# Minibinder design against a Priestia FeeM-domain protein

The target was a Priestia protein containing the catalytic core domain of the N-acyl amino acid synthase FeeM. Its site was a largely helical surface that mixed hydrophobic side chains with lysines and arginines.

Target sequence: MFSKVNSIDENKMYLEVFGDAWEFNDTDYEKDRTDRYIMFTEDGEVFGAFAYTLYNQRIGSTIENLYSFKENVKEINNEDKITIEITAFAVKKKFQSPKYFMQSFFYMTQELMNLKANYCIGLTEPRLSSLLKRVYKKNLSVLKRQIIAEEDGTEWVAMILSLEPVFTNINQYPILKYGTFNVVPLT

Starting binder, 63 residues: MRKTDPEKVKRMVDFLDTDKIIRIYDMHFFPDPDITEEEAQEYLDEFVDFIEEKLEEIFGDEQ

Co-folded model of the target and the binder:
Amino acid sequence: MFSKVNSIDENKMYLEVFGDAWEFNDTDYEKDRTDRYIMFTEDGEVFGAFAYTLYNQRIGSTIENLYSFKENVKEINNEDKITIEITAFAVKKKFQSPKYFMQSFFYMTQELMNLKANYCIGLTEPRLSSLLKRVYKKNLSVLKRQIIAEEDGTEWVAMILSLEPVFTNINQYPILKYGTFNVVPLT
Amino acid sequence: MRKTDPEKVKRMVDFLDTDKIIRIYDMHFFPDPDITEEEAQEYLDEFVDFIEEKLEEIFGDEQ
């Protein structure tokens, strides 16, 4: 199962997924429009975490310096549409497996449905972007490849997901169809 | 009736924990240095295909 972070203790659990380095700068995120989540094993151990930030077209994304969604992506400049930016995602190393990856993917997708998101945007690792492309097919658009973070040399892919066609045609997306129906606590 | 059958969920989880699926997942996300990009893409395709087929096998009769 997963839950939204609502307390200092839950926020500590969230930060621990990302390691000690995240503890030093936890004041830099946009609290007013960011929801943080922790994901649990059947035994109640935290295996992963993610964050969703509500996109504001006047501010732009949290990563405009790496890729400007504000300047380059006009379809998310619509006040009637909900755009969610993925601003964090990690699975703890000891839980990096197909089981926990697929569980995290289902939880993250389920929350996008709960938020009634029309679009999801962000930077992803290149190999994750390839998997997302296979799952979402024509509804994932790669906006730019080979985005290199100056500080650590990490390679990113900028992407946008068009969620409305997926959710209205869910039968065409077997992983999403069965994942959204079958994400149940094992207890 | 639309709620997930615990036995079917266990079958899917057990499938995801098989050595075959773990290897394919690892070869895509954490490849050995000598794996080509073409080979990594083949592992990705196998991963998605096996999961889709297994989901349809286990849950395909639930509507």

All structures and binding outcomes here came from computation, not measurement. Each candidate was built on, and compared with, the best design up to that point, called the template.

## Helix 3 and helix 1

The first candidate was Leu55Met, at a helix 3 leucine that rested on the target's Ile175 and Tyr178. Predicted binding improved over the starting design, and the mutation was kept. Met55 retained both partners and also reached target Phe106, probably because its longer, flexible side chain extended further across this hydrophobic patch. Elsewhere, binder Leu16 gained target Pro98, while binder Arg2 and Glu52 lost their packing against Phe181 and Pro174, respectively.

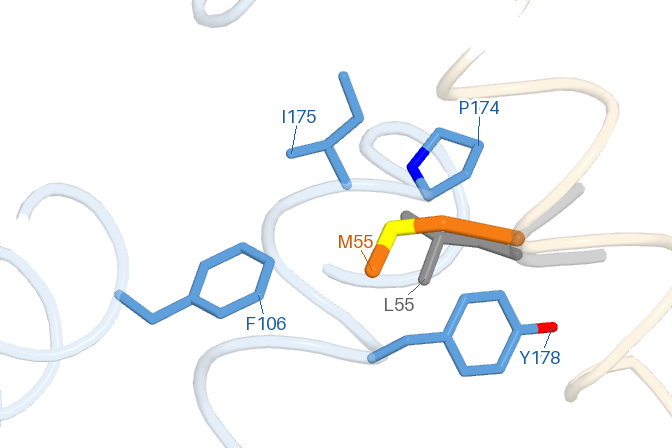
Leu55Met, with the old side chain in gray, the new one in orange, and target Phe106, Pro174, Ile175 and Tyr178 in blue. Here and below, any dashes link polar atoms that lie close in one sampled model; the description keeps to bonds found in a majority of the models.

Next came Val13Leu + Glu37Asp + Glu56Ile. In the template, Val13 of helix 1 lay against target Leu186; in helix 3, Glu37 had no steady partner and Glu56 hydrogen-bonded to target Tyr178. In our computational screen, the combination was predicted to strengthen binding, and it became the template. Leu13 packed against target Lys99 and Gln103, Asp37 made no lasting contact, and Ile56 only grazed Tyr178. Binder Glu52 regained Pro174 and Phe59 picked up target Val183, though Leu16 lost Pro98. The added packing may have outweighed the lost hydrogen bond, but no single mutation could be credited.

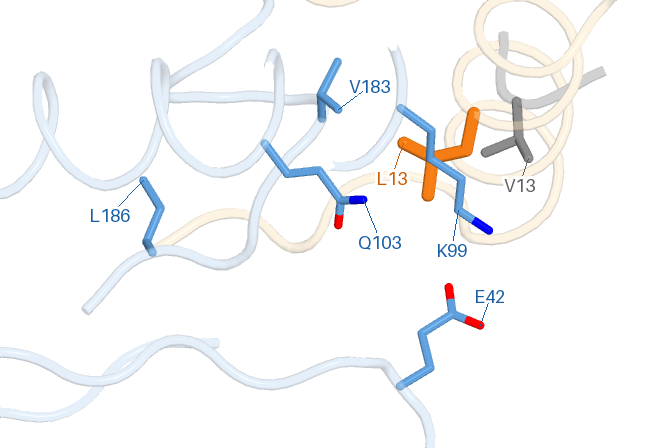
Val13Leu with target Glu42, Lys99, Gln103, Val183 and Leu186.

Leu44Phe changed a helix 3 residue seated on the target's Ser130, Leu131 and Arg134. Its effect on predicted binding was strongly detrimental. Phe44 touched the same residues and binder Asp37 gained a salt bridge to target Arg127, but binder Phe29 lost contact with target Leu128 and Leu131. The larger ring probably crowded a patch that the two positions shared.

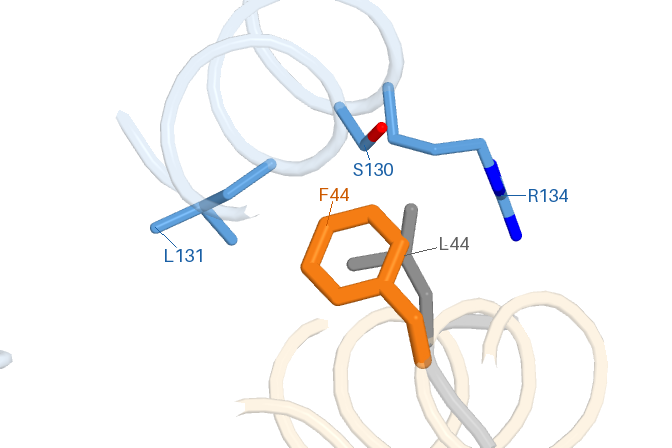
Leu44Phe with target Ser130, Leu131 and Arg134.

One turn earlier, Gln41Glu replaced a glutamine that only brushed target Arg134. With this mutation, the binder was predicted to bind more avidly, and it was carried forward. Glu41 formed a salt bridge with Arg134 and a hydrogen bond to target Ser130. Binder Asp37 also paired with target Arg127, while binder Asp49 gave up its bridge to Arg134. Since glutamine and glutamate are similar in size, the gain likely came from placing a negative charge beside this basic stretch.

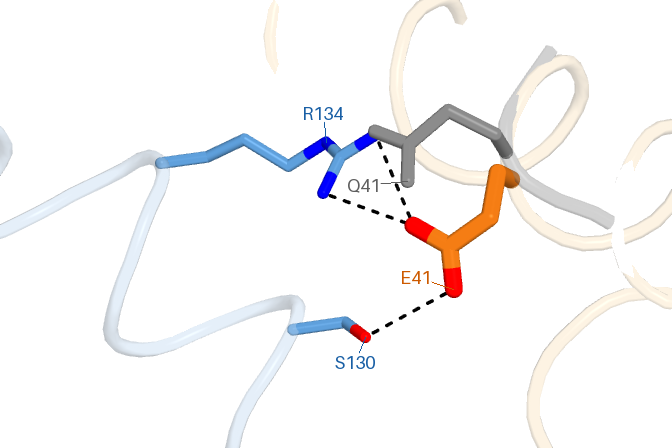
Gln41Glu with target Ser130 and Arg134.

## The N-terminal loop

Arg2Lys altered a loop residue in faint contact with target Phe181 and Leu186. It was expected to leave binding about as it was, and the template stayed unchanged. Lys2 had no steady partner, which suggested that the arginine's light contacts had contributed little.

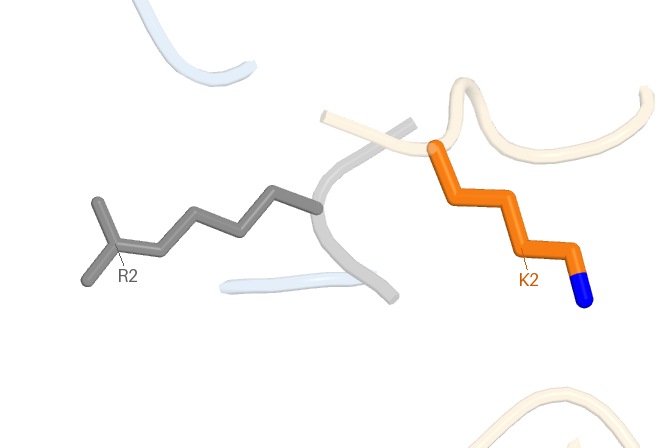
Arg2Lys, with the old binder laid onto the new pose and no target residue near enough to draw.

Arg2Lys + Thr4Val + Lys8Tyr repeated that swap with two others. Thr4 had skimmed target Phe181, Asn182, Val184 and Pro185, and Lys8 in helix 1 had no stable contact. The predicted call was sharply reduced binding. Val4 settled on Phe181, Lys2 and Tyr8 found no partners, and binder Val9 and Phe59 both came off target Val183. Because Arg2Lys alone had been neutral, the cost probably arose from the other mutations or from the combination.

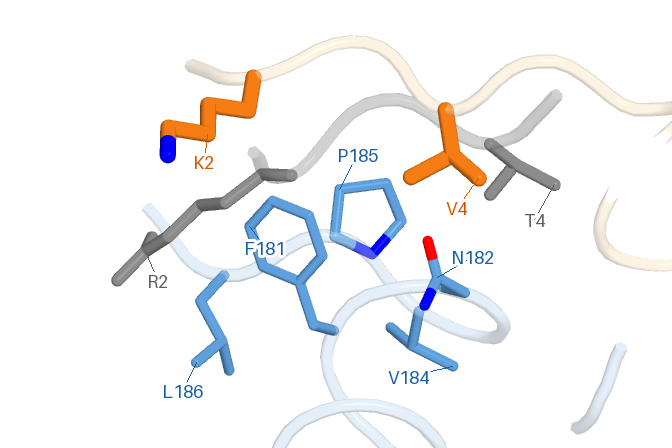
Arg2Lys + Thr4Val with target Phe181, Asn182, Val184, Pro185 and Leu186.

## Around helix 2 and the C-terminus

Asp17Trp + Ile22Leu + Tyr25Trp spanned helices 1 and 2. Asp17 had formed a salt bridge with target Lys99, Ile22 had leaned on Pro98, and Tyr25 had covered Ser97, Pro98 and Phe101. Modelled binding deteriorated greatly versus the template. Trp17 lay against Ser97 and Lys99 without the salt bridge, Leu22 kept Pro98, and Trp25 additionally reached target Leu131, while binder Ile51 lost target Met102. Both the missing charge and the added bulk were plausible causes, and this candidate could not separate them.

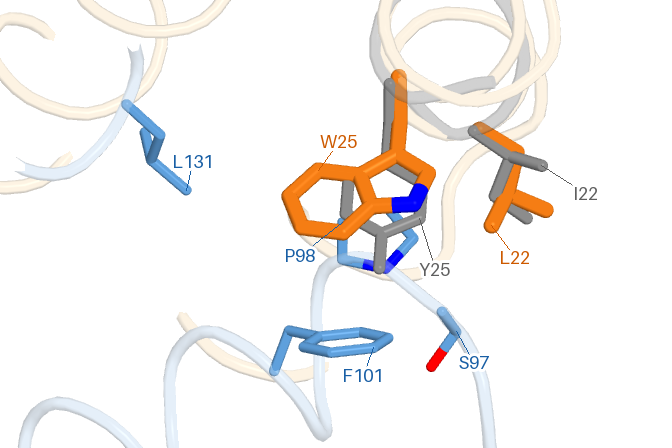
Ile22Leu + Tyr25Trp with target Ser97, Pro98, Phe101 and Leu131.

Ile22His changed only the isoleucine on target Pro98. In the screen, it was predicted to weaken binding. His22 still met Pro98 and added target Ser97, so lost contacts did not explain the result. A polar imidazole may simply have suited the nonpolar proline ring less well than isoleucine did.

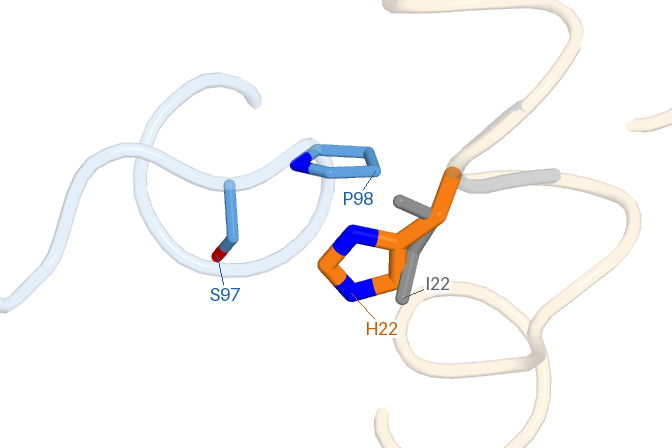
Ile22His with target Ser97 and Pro98.

At the binder's C-terminus, Gln63Asp replaced a residue that lightly touched target Lys177 and Tyr178. Its effect on computed binding was neutral, and it was not adopted. Asp63 made a salt bridge to Lys177 and both hydrogen-bonded and packed with Tyr178. At an exposed chain end, such polar contacts may barely repay the cost of displacing water and restricting motion.

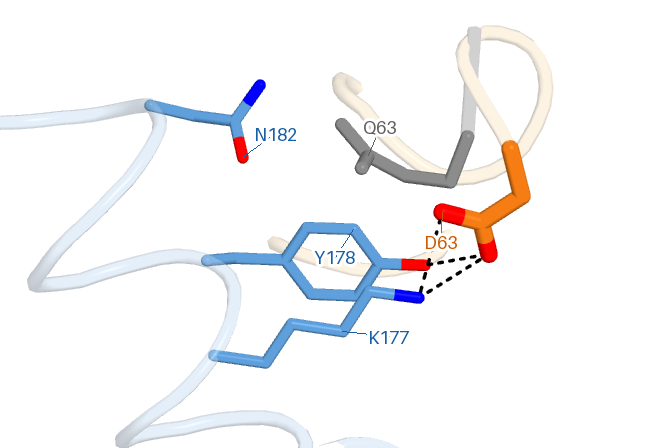
Gln63Asp with target Lys177, Tyr178 and Asn182.

Leu13Gly + Tyr25Phe + Glu52Arg put a mutation in each helix. On the target, Leu13 had contacted Lys99 and Gln103, Tyr25 the patch around Pro98, and Glu52 Pro174 and Ile175. With these mutations, the binder was predicted to bind less avidly. Phe25 and Arg52 kept their predecessors' partners, but Gly13 hardly reached Lys99, and binder Ile51 and Phe59 lost target Met102 and Val183, respectively. Glycine removes packing and tends to destabilize helices, making it a reasonable suspect, although it was not tested alone.

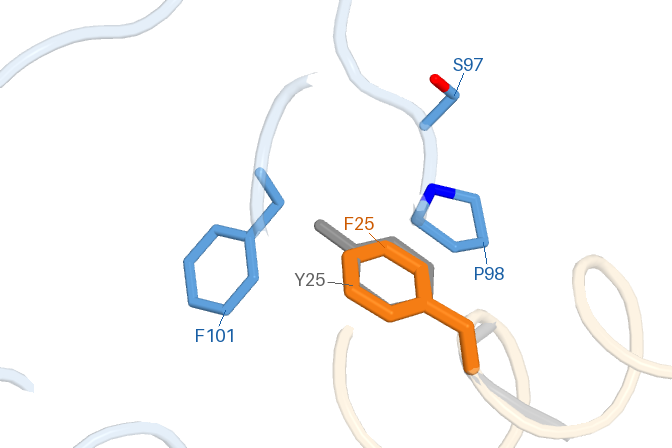
Tyr25Phe with target Ser97, Pro98 and Phe101.

## Helix 1 and the surface around target Arg127

Leu13Phe placed a ring where leucine had packed against target Lys99 and Gln103. It was expected to weaken binding. Phe13 held both contacts, but binder Phe59 lost target Val183. The rigid aromatic group may have fitted this space less comfortably than leucine, disturbing the packing nearby.

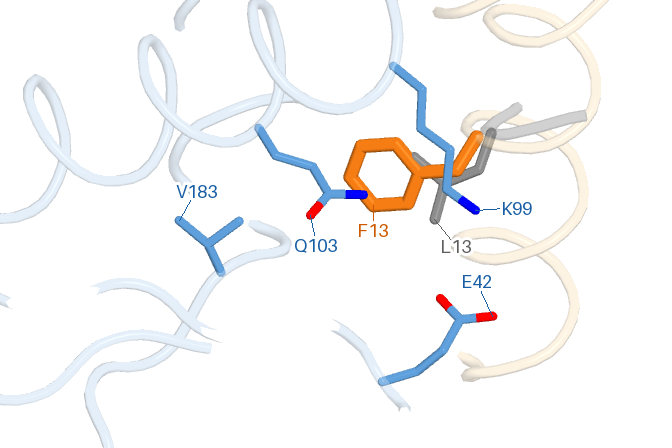
Leu13Phe with target Glu42, Lys99, Gln103 and Val183.

Pro31Leu lay in the loop between helices 2 and 3, where the proline had rested on target Arg127. The prediction called for much reduced binding. Leu31 scarcely met Arg127; further away, binder Val9 and Phe59 lost target Val183, although Thr4 gained a hydrogen bond to target Asn182. Proline restricts the backbone, so it probably helped hold the loop and its adjoining helices in position.

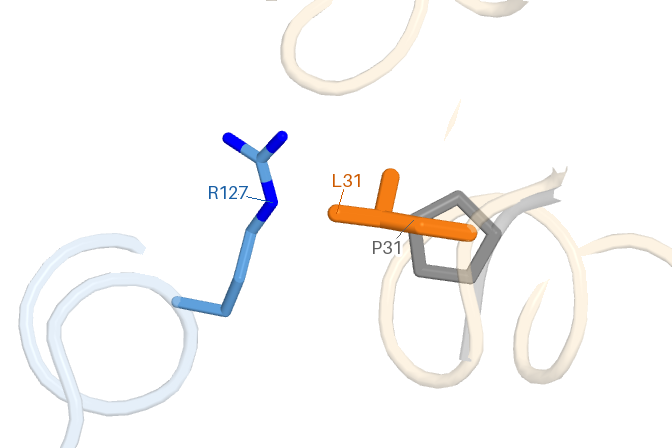
Pro31Leu with target Arg127.

In helix 1, Met12Phe replaced a methionine in marginal contact with target Val183. Predicted binding held steady versus the template, which was retained. Phe12 packed against target Phe106 and Val183, and the contacts did not explain why this brought no gain.

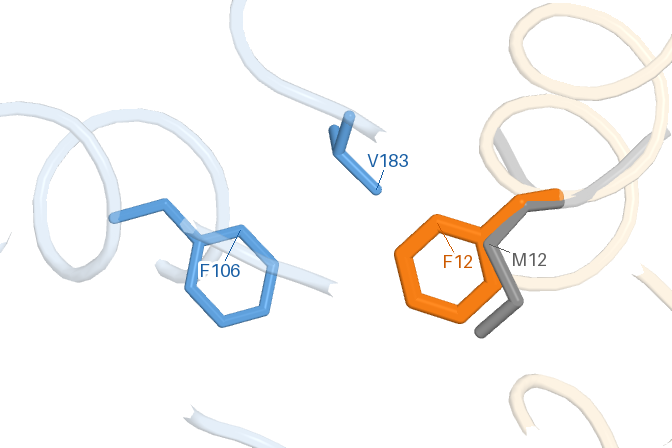
Met12Phe with target Phe106 and Val183.

Asp17Glu lengthened the acidic side chain paired with target Lys99. Our screen predicted that it would weaken binding. Glu17 preserved both the salt bridge and the packing, yet binder Val9 and Phe59 slipped off target Val183. Accommodating the extra methylene may have nudged helix 1, implying that length mattered here as well as charge.

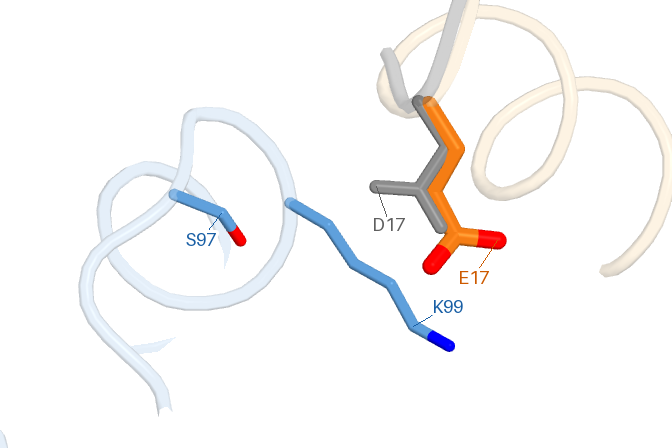
Asp17Glu with target Ser97 and Lys99.

In Met1Asn + Val9Phe + Leu13Glu, the outgoing Met1 had no steady contact, Val9 sat on target Val183, and Leu13 on target Lys99 and Gln103. The effect on modelled binding was severely detrimental. Asn1 brushed target Asn182, Phe9 had no stable partner, and binder Phe59 lost Asn182 and Val183. Glu13 kept Lys99 and hydrogen-bonded to Gln103, but its negative charge lay close to target Glu42. Repulsion and lost packing could both have contributed, in unknown shares.

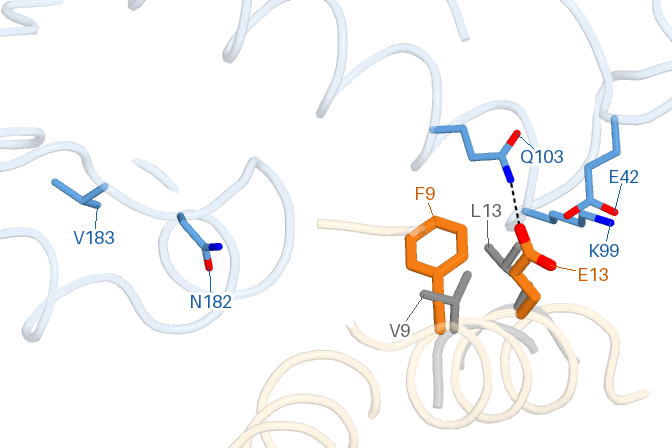
Val9Phe + Leu13Glu with target Glu42, Lys99, Gln103, Asn182 and Val183.

Leu16Phe enlarged a helix 1 residue that lay against target Lys99 and Met102. With it, the binder was predicted to hold the target less avidly. Phe16 kept those partners and added target Pro98 and Phe106. Binder Met12 and Ile56 also gained packing, while Phe59 lost target Val183. The ring may have forced its neighbors to rearrange, giving broader contact but a poorer fit.

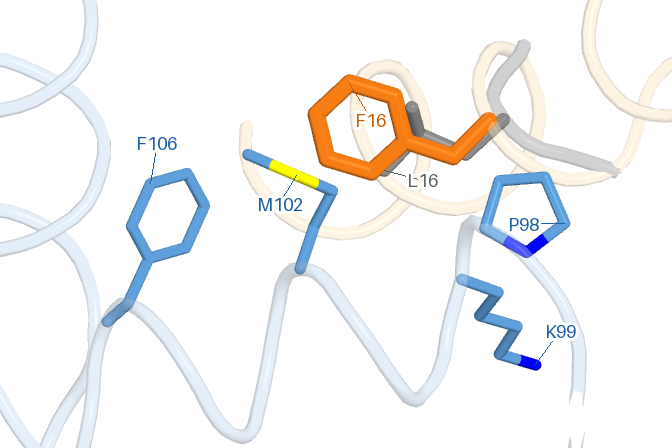
Leu16Phe with target Pro98, Lys99, Met102 and Phe106.

His28Trp + Leu44Trp + Gly60Phe introduced large aromatic residues into helices 2 and 3. His28 had packed against target Arg127 and shared backbone-mediated hydrogen bonds with it, Leu44 had sat on target Ser130, Leu131 and Arg134, and Gly60 had grazed target Tyr178. The combination was expected to weaken binding drastically. The binder could not be placed reliably on the target, so no new contacts could be assigned. Overcrowding would be consistent with Leu44Phe, but any of the mutations might have contributed.

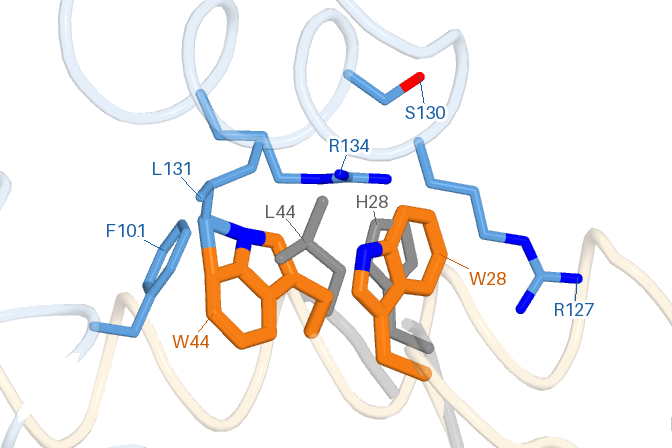
His28Trp + Leu44Trp with target Phe101, Arg127, Ser130, Leu131 and Arg134.

## The whole interface

The best design was the template established by Gln41Glu, carrying Val13Leu + Glu37Asp + Gln41Glu + Leu55Met + Glu56Ile. Its predicted binding was far better than that of the starting design, and its interface was modelled with confidence.

Final binder: MRKTDPEKVKRMLDFLDTDKIIRIYDMHFFPDPDITDEEAEEYLDEFVDFIEEKMIEIFGDEQ

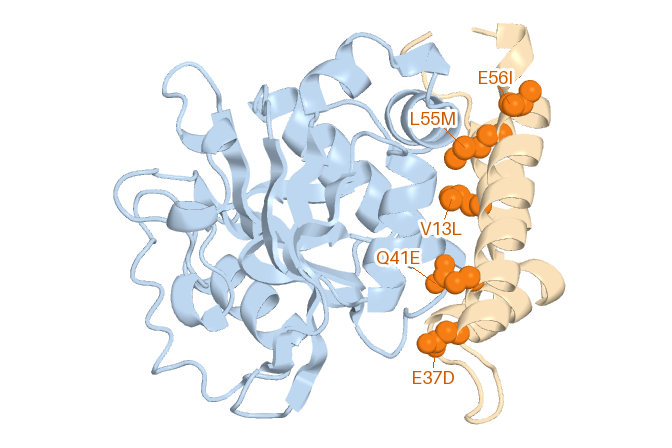
The final complex, with the target in pale blue, the binder in pale orange, and side chains that differ from the start as orange spheres.

The predictions favored a closely fitted hydrophobic center. Binder Ile21, Ile22 and Tyr25 gathered around target Pro98; Leu16, Phe47 and Ile51 around target Met102; and Phe29 and Leu44 around target Leu131. A flexible methionine at binder position 55 suited the target's Phe106, Ile175 and Tyr178, and leucine was the preferred residue at position 13. Binder Val9 and Phe59 covered target Val183, where many of the weaker candidates lost packing.

Around that center, the predictions favored acidic side chains facing the target's basic ones: binder Asp17 with Lys99, Asp37 with Arg127, and Glu41 and Asp45 with Arg134. They also favored proline in the loop at position 31, near the hydrogen bonds made by binder His28.

They argued against aromatic replacements for the binder's leucines at 13, 16 and 44, histidine at 22 and the longer acid at 17. Glycine or glutamate at 13 also looked unfavorable, though only in combinations. Extra contacts at positions 12 and 63 brought no predicted gain, so the models favored matching size and charge to each patch over simply touching more of the target.